The starting design is a 93-residue minibinder whose three helices sit against a largely helical site on a DUF6664 domain-containing protein from Bacillota.

Starting design: GQNFGKEFAQAAFSLPKIFDEILQELKDNGASEDKIEEFIDGFNDYAIKMFDIFISFIKNLDDDDLDDAWEEARRLFREALRDFVDFLDDILH

Target: MDEVRLYEMYLNEAIEERKTDLINRNEEYKELREKFNDIMNKYPNLQLILEDREMILNETECKMFQKLAKIYMEICDFEEKEIFLLGGKEMYFYLKDTGVIKEK

Computed backbone of the complex, before any changes:
Amino acid sequence: MDEVRLYEMYLNEAIEERKTDLINRNEEYKELREKFNDIMNKYPNLQLILEDREMILNETECKMFQKLAKIYMEICDFEEKEIFLLGGKEMYFYLKDTGVIKEK
Amino acid sequence: GQNFGKEFAQAAFSLPKIFDEILQELKDNGASEDKIEEFIDGFNDYAIKMFDIFISFIKNLDDDDLDDAWEEARRLFREALRDFVDFLDDILH
Repeated sequence: MDEVRLYEMYLNEAIEERKTDLINRNEEYKELREKFNDIMNKYPNLQLILEDREMILNETECKMFQKLAKIYMEICDFEEKEIFLLGGKEMYFYLKDTGVIKEK
Repeated sequence: GQNFGKEFAQAAFSLPKIFDEILQELKDNGASEDKIEEFIDGFNDYAIKMFDIFISFIKNLDDDDLDDAWEEARRLFREALRDFVDFLDDILH
């Protein structure tokens, strides 16, 4: 297995760690994740749609799917900012370790 | 959502690997010490630009228009990456 897959695994592990930490630090993010999961558990047909199965949704299921999509976009906004900050932190340490910047 | 945050983080995490691969290619092709120094300087310039983009964004986190700060960071990174790809093309020809 090449080094590209190794670096992607390390980044993915760091991202999941940040998401777990975000649940513990941010009540709004935690509530969004819980609400997403609650809807998915209560309306199993929505899970089948996300898995590319053809489904007929009743009016209530359609409204919940629209709500699910909105919640997902809010979750993604929180996560993208965390991932960007993770990248910035990595840049600081890279520049410090290579001697390009100095802490003096 | 946008994937800029992940693109930026992936670029940051990949810097050591990209550096080592291109440096080895230059050495394998018999590049002069001057050419290798030019590569190192250009690579470091790219890394500094990435960090400056991050620092500039952090300085604007408390501003009223976070969307503008986010779009500016995205624009600056795309520009830095384009310039870096052009630099690499020049150094490897």

Binder helices 1 and 2 cover target Phe84, Met91 and Tyr94, helix 1 also reaches target Glu3 to Leu11, and helix 3 adds Trp70. Every structure and outcome here is computed, with binding predicted from a model's rating of the interface rather than measured. Each mutant is built on the best design so far, called the template, and compared with it.

## Mutant 1

What does Phe8Ala + Phe13Ser do?

The modelled interaction gets weaker. Ala8 keeps target Phe84 but loses Gly87 and Met91, while Ser13 trades target Tyr10, Leu11, Leu86 and Glu90 for Tyr7. Small side chains probably bury too little of this surface.

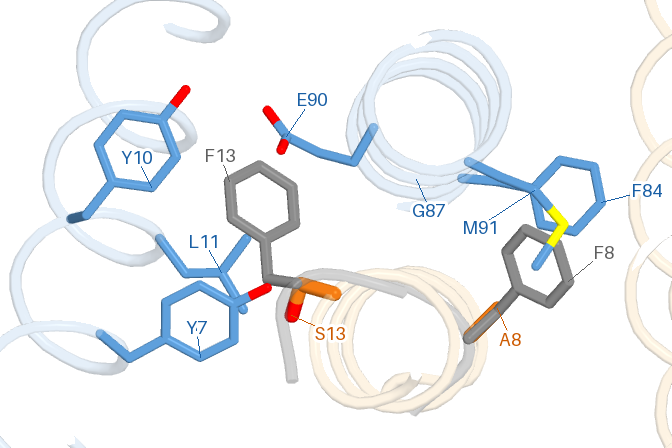
Phe8Ala + Phe13Ser near target Tyr10, Leu11 and Phe84, with old side chains gray, new ones orange and target residues blue. Dashes in these pictures mark polar contacts in a single prediction; a bond that most other predictions lack is treated as absent in the text.

## Mutant 2

How does Ala12Tyr + Phe54Arg fare?

It scores far below the template and cannot be placed reliably. Ala12 lay against target Gly87, Glu90 and Met91, and Phe54 against target Phe84, Leu85 and Gly88. Crowding by tyrosine or burial of arginine's charge could be responsible.

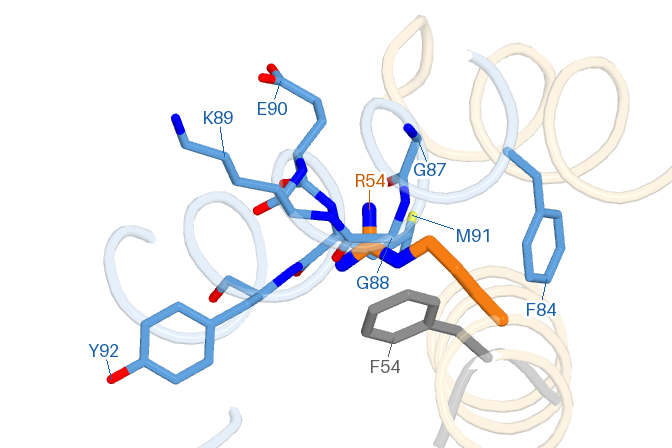
Phe54Arg overlaid on the template's pose, near target Phe84 and Gly88.

## Mutant 3

What follows from Lys17Ala + Asn44Asp?

The pair is predicted to improve binding and is carried forward. Ala17 keeps target Glu3 but releases Val4 and Tyr7, and binder Ser14 now meets that tyrosine. Asp44 still touches target Val100. These contacts do not clearly explain the gain.

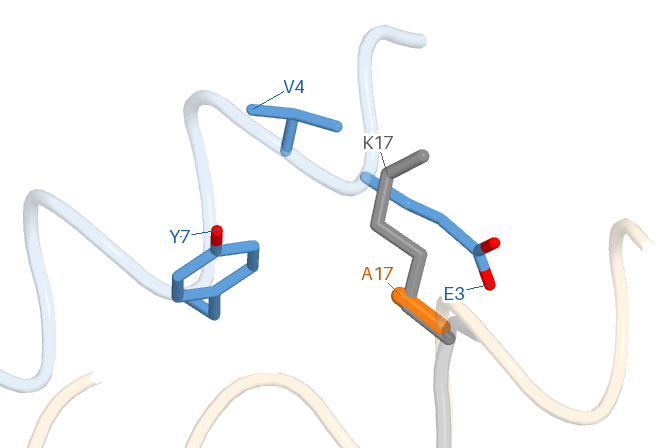
Lys17Ala beside target Glu3, Val4 and Tyr7.

## Mutant 4

How does Gly5Gln + Met50Val compare?

It is a poorer predicted binder. Gln5 touches target Glu80, Ile83 and Phe84, but the backbone hydrogen bonds from binder positions 4 and 5 to target Glu80 disappear. Val50 retains target Met91. Glycine may permit a closer approach, though neither change is isolated.

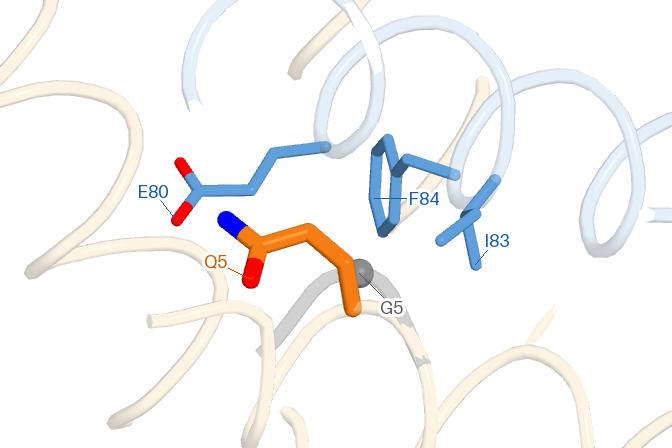
Gly5Gln beside target Glu80, Ile83 and Phe84.

## Mutant 5

What about Ala47Gly + Leu66Arg?

This mutant scores below the template. Gly47 loses alanine's contact with target Tyr94 and only grazes Met91 and Leu95, while Arg66 loses a faint touch on target Lys81. Glycine may also loosen helix 2.

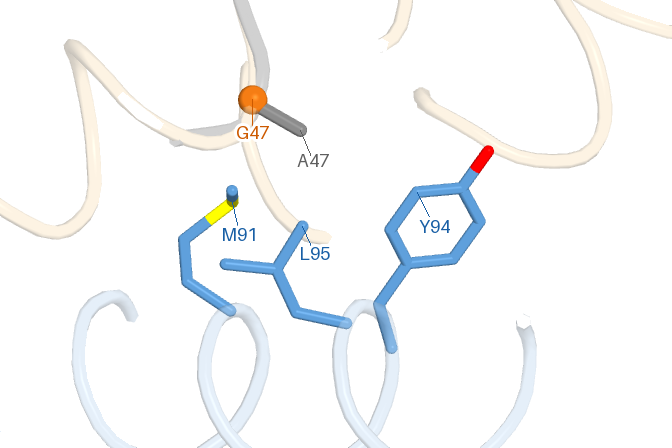
Ala47Gly near target Met91, Tyr94 and Leu95.

## Mutant 6

What happens with Leu15Asn + Met50Thr + Phe54Val + Trp70Phe?

The modelled interaction gets much weaker, with no dependable arrangement. Leu15 and Met50 covered target Met91, and Phe54 and Trp70 covered target Phe84. Smaller or more polar replacements plausibly erode both hydrophobic patches.

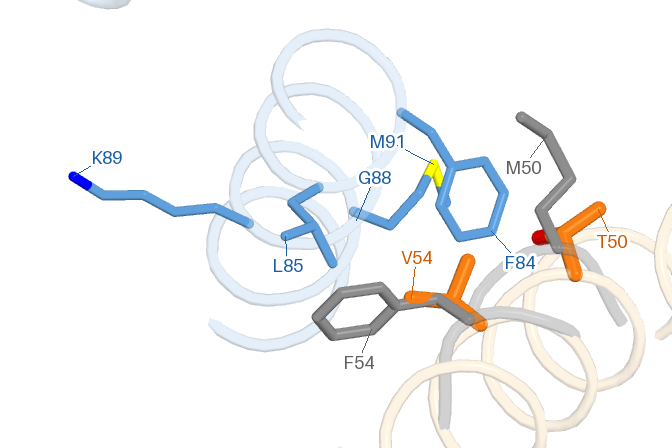
Phe54Val + Met50Thr overlaid on the template's pose, near target Phe84 and Met91.

## Mutant 7

Where does Asp44Trp + Phe51Pro land?

It scores far below the template, and its placement is uncertain. Asp44 touched target Val100, and Phe51 rested on target Met91, Tyr92 and Leu95. Proline, lacking a backbone NH, may disrupt helix 2, although the bulky tryptophan could contribute.

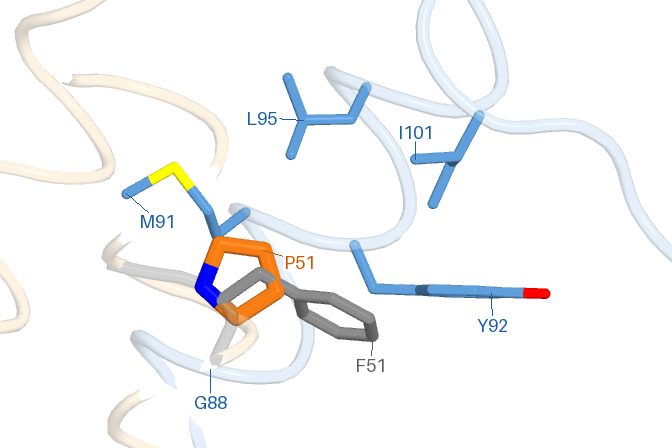
Phe51Pro near target Met91, Tyr92 and Leu95.

## Mutant 8

What is the effect of Lys6Glu + Phe51Val + Phe57Tyr + Trp70Asn?

The set is predicted to impair binding severely, and no convincing complex emerges. Lys6 made only glancing contacts, but Phe51 met target Met91, and Phe57 and Trp70 met target Phe84. With three rings altered together, the cause is unresolved.

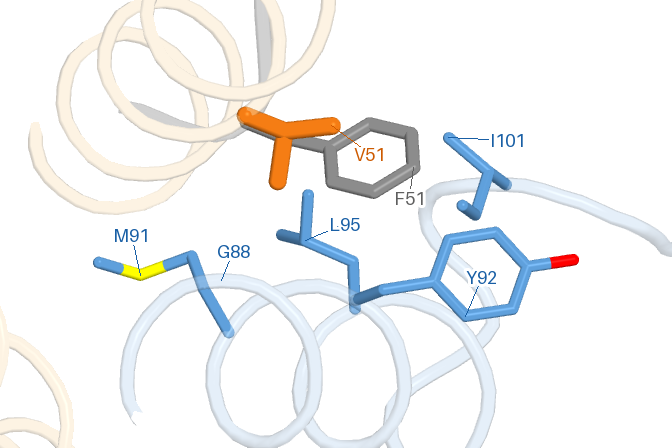
Phe51Val near target Met91, Tyr92 and Leu95.

## Mutant 9

How does Gln10Arg + Pro16Arg + Phe43Asn + Val85Gln do?

It is a better predicted binder and becomes the template. Arg10 keeps target Leu11 and adds a salt bridge to Glu8. Target Tyr94 remains against binder position 16, and its packing with binder Phe43 gives way to a hydrogen bond from Asn43. Position 85 stays off the interface. The polar contacts may help, as may removing a helical proline.

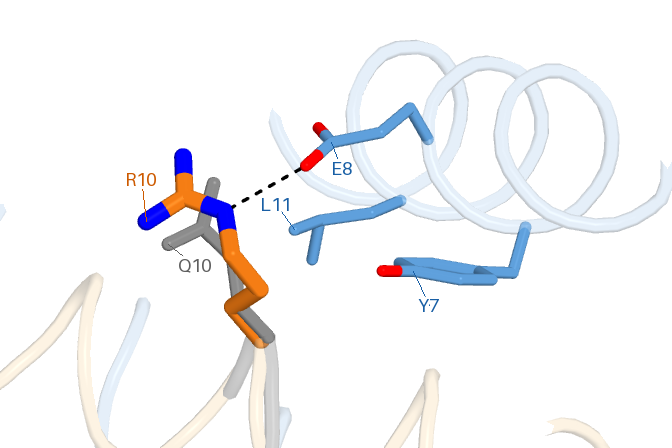
Gln10Arg beside target Tyr7, Glu8 and Leu11.

## Mutant 10

What comes of Phe4His + Arg10Lys + Ala47Phe + Trp70Tyr?

The result is a far poorer predicted binder with no settled position. Phe4 and Trp70 shared target Glu80 and Phe84, Arg10 paired with target Glu8, and Ala47 met target Tyr94. Lysine preserves the charge, so lost packing or crowding at 47 seems likelier to matter.

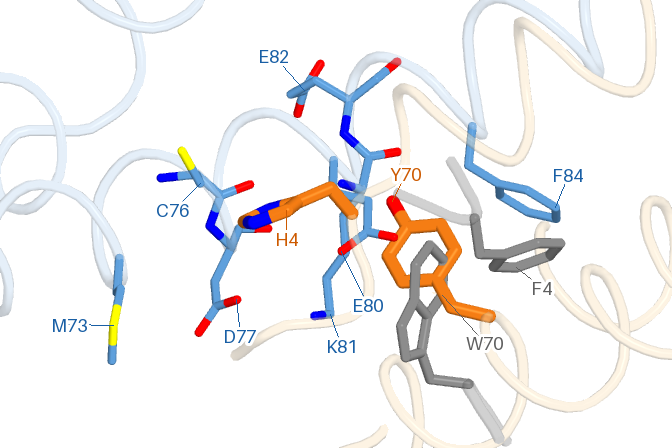
Trp70Tyr + Phe4His overlaid on the template's pose, near target Glu80, Lys81 and Phe84.

## Mutant 11

What does Ala9Gln + Arg10Tyr do?

The modelled interaction gets much weaker. Gln9 extends beyond target Ile83 and hydrogen-bonds to Glu90, but Tyr10 loses target Glu8 and Leu11. Binder Phe13 also leaves target Tyr10 and Leu11, perhaps displaced by the longer glutamine.

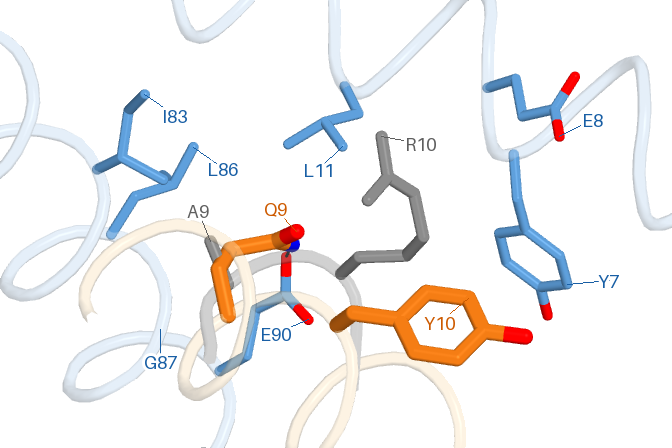
Ala9Gln + Arg10Tyr near target Glu8, Leu11, Ile83 and Glu90.

## Mutant 12

How does Phe19Tyr + Met50Lys fare?

It scores far below the template, without a trustworthy fit. Phe19 only brushed target Tyr94, whereas Met50 lay against target Met91. A charge on that hydrophobic patch is the more plausible cause.

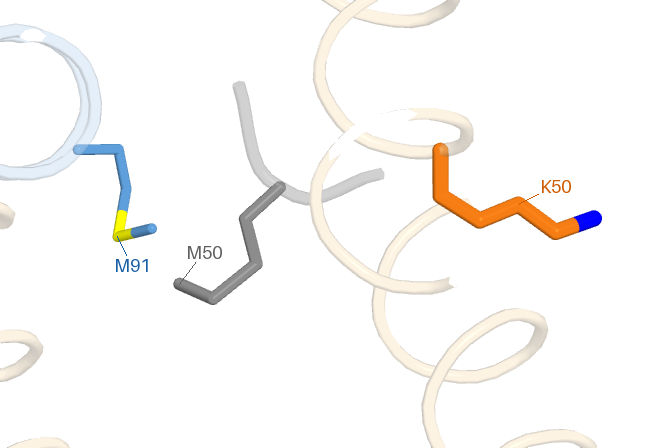
Met50Lys overlaid on the template's pose, beside target Met91.

## Mutant 13

What happens with Ser14Val + Phe54Tyr?

The modelled interaction gets stronger, and both changes join the template. Position 14 shifts from target Tyr7 to Val4, a suitable nonpolar partner, while Tyr54 preserves the ring's contacts with target Phe84, Leu85 and Gly88. Binder Arg16 picks up target Tyr7. Either change could supply the gain.

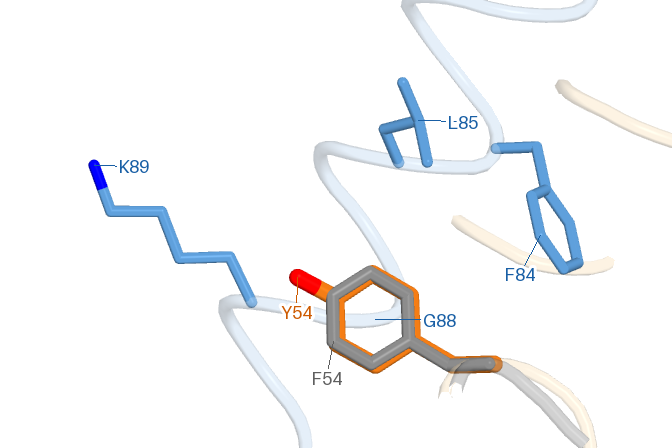
Phe54Tyr near target Phe84, Leu85, Gly88 and Lys89.

## Mutant 14

What about Leu15Gly + Phe19Leu?

These changes are predicted to impair binding. Gly15 gives up target Met91 and Tyr94, and Leu19 loses a marginal contact with that tyrosine. Removing the hydrophobic side chain at 15 probably costs more.

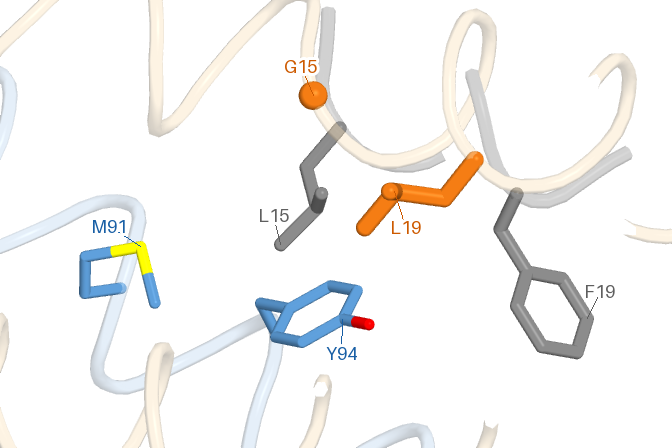
Leu15Gly + Phe19Leu near target Met91 and Tyr94.

## Mutant 15

How does Phe8Leu + Phe13Trp + Phe19Tyr + Leu66Tyr compare?

It is a much poorer predicted binder, and the model cannot dock it confidently. Phe8 fitted against target Phe84 and Gly87, and Phe13 among target Tyr10, Leu11, Ala14, Leu86 and Glu90. Phe19 grazed target Tyr94, and Leu66 met target Lys81. The replacements remain largely hydrophobic, suggesting that shape matters too.

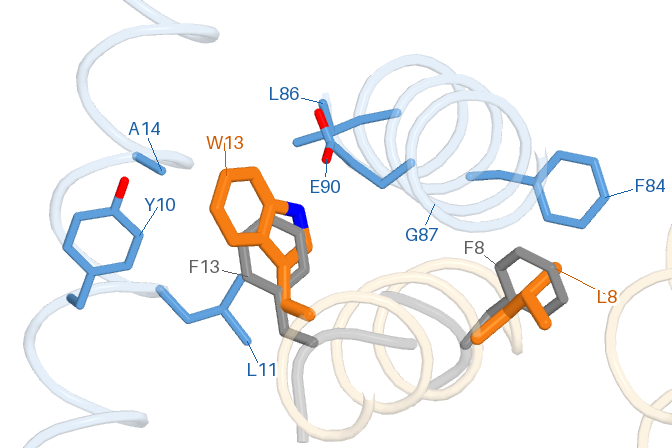
Phe13Trp + Phe8Leu near target Tyr10, Leu11, Phe84 and Gly87.

## Mutant 16

What follows from Asn3Ser + Phe51Val?

Predicted binding is about unchanged, so the template stays. Ser3 touches target Glu80 more fully, and Val51 keeps target Met91, Tyr92 and Leu95 while losing Ile101. Valine seems adequate here, which points toward the other changes in mutant 8.

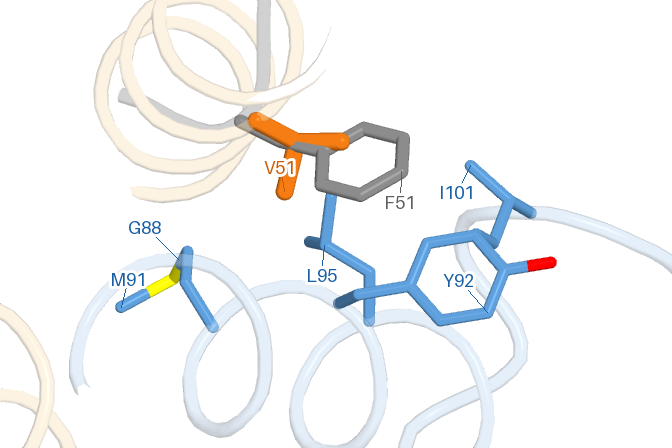
Phe51Val near target Met91, Tyr92, Leu95 and Ile101.

## Mutant 17

Where does Arg10Asn + Leu15Val + Met50Phe + Leu66Asp land?

It scores far below the template, with no reliable binding mode. The changes remove the charge paired with target Glu8, reshape two side chains on target Met91, and replace the leucine against target Lys81. Their effects cannot be separated.

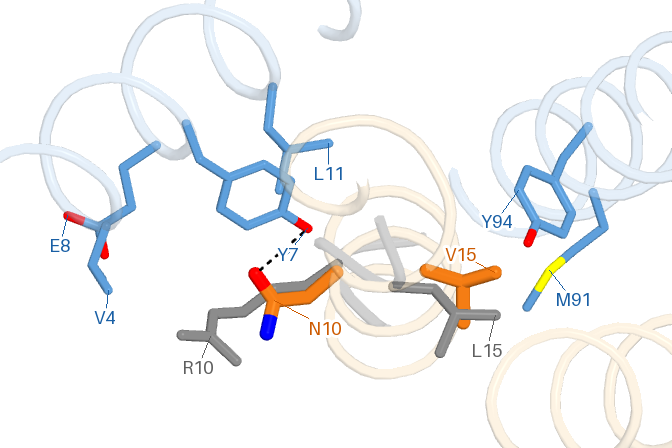
Arg10Asn + Leu15Val near target Glu8, Leu11, Met91 and Tyr94.

## What the predictions favor

The best design is mutant 13, a far better predicted binder than the start, with a confidently modelled interface. It carries Gln10Arg + Ser14Val + Pro16Arg + Lys17Ala + Phe43Asn + Asn44Asp + Phe54Tyr + Val85Gln.

Final design: GQNFGKEFARAAFVLRAIFDEILQELKDNGASEDKIEEFIDGNDDYAIKMFDIYISFIKNLDDDDLDDAWEEARRLFREALRDFQDFLDDILH

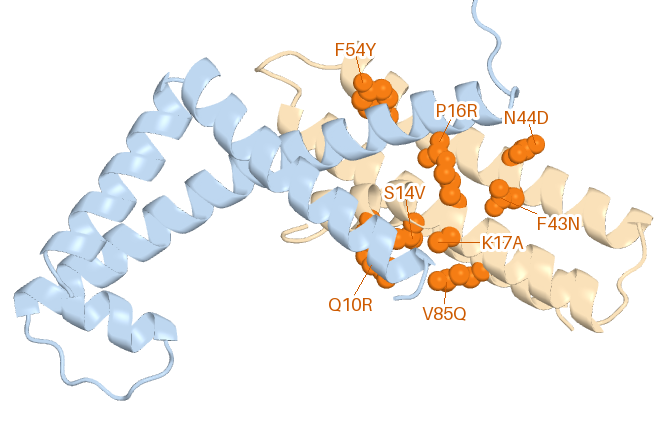
The final complex, with the target pale blue, the binder pale orange and side chains that differ from the start as orange spheres.

Because changes came in groups, preferences at single positions are inferences. The predictions favor aromatic rings at binder positions 4, 8, 54, 57 and 70 around target Phe84, and phenylalanine at 13 against target Tyr10 and Leu11. Target Met91 is best covered by binder Leu15, Met50 and a hydrophobic residue at 51, where valine appears sufficient.

Around this core, they favor polar partners: Arg10 for target Glu8, Asn43 for target Tyr94, and Arg16, which forms salt bridges with target Glu90 and Asp97 in the final model. They disfavor bulk at binder positions 5, 9, 12 and 47, positive charge at 50 or 54, and glycine or proline in place of helical side chains that touch the target.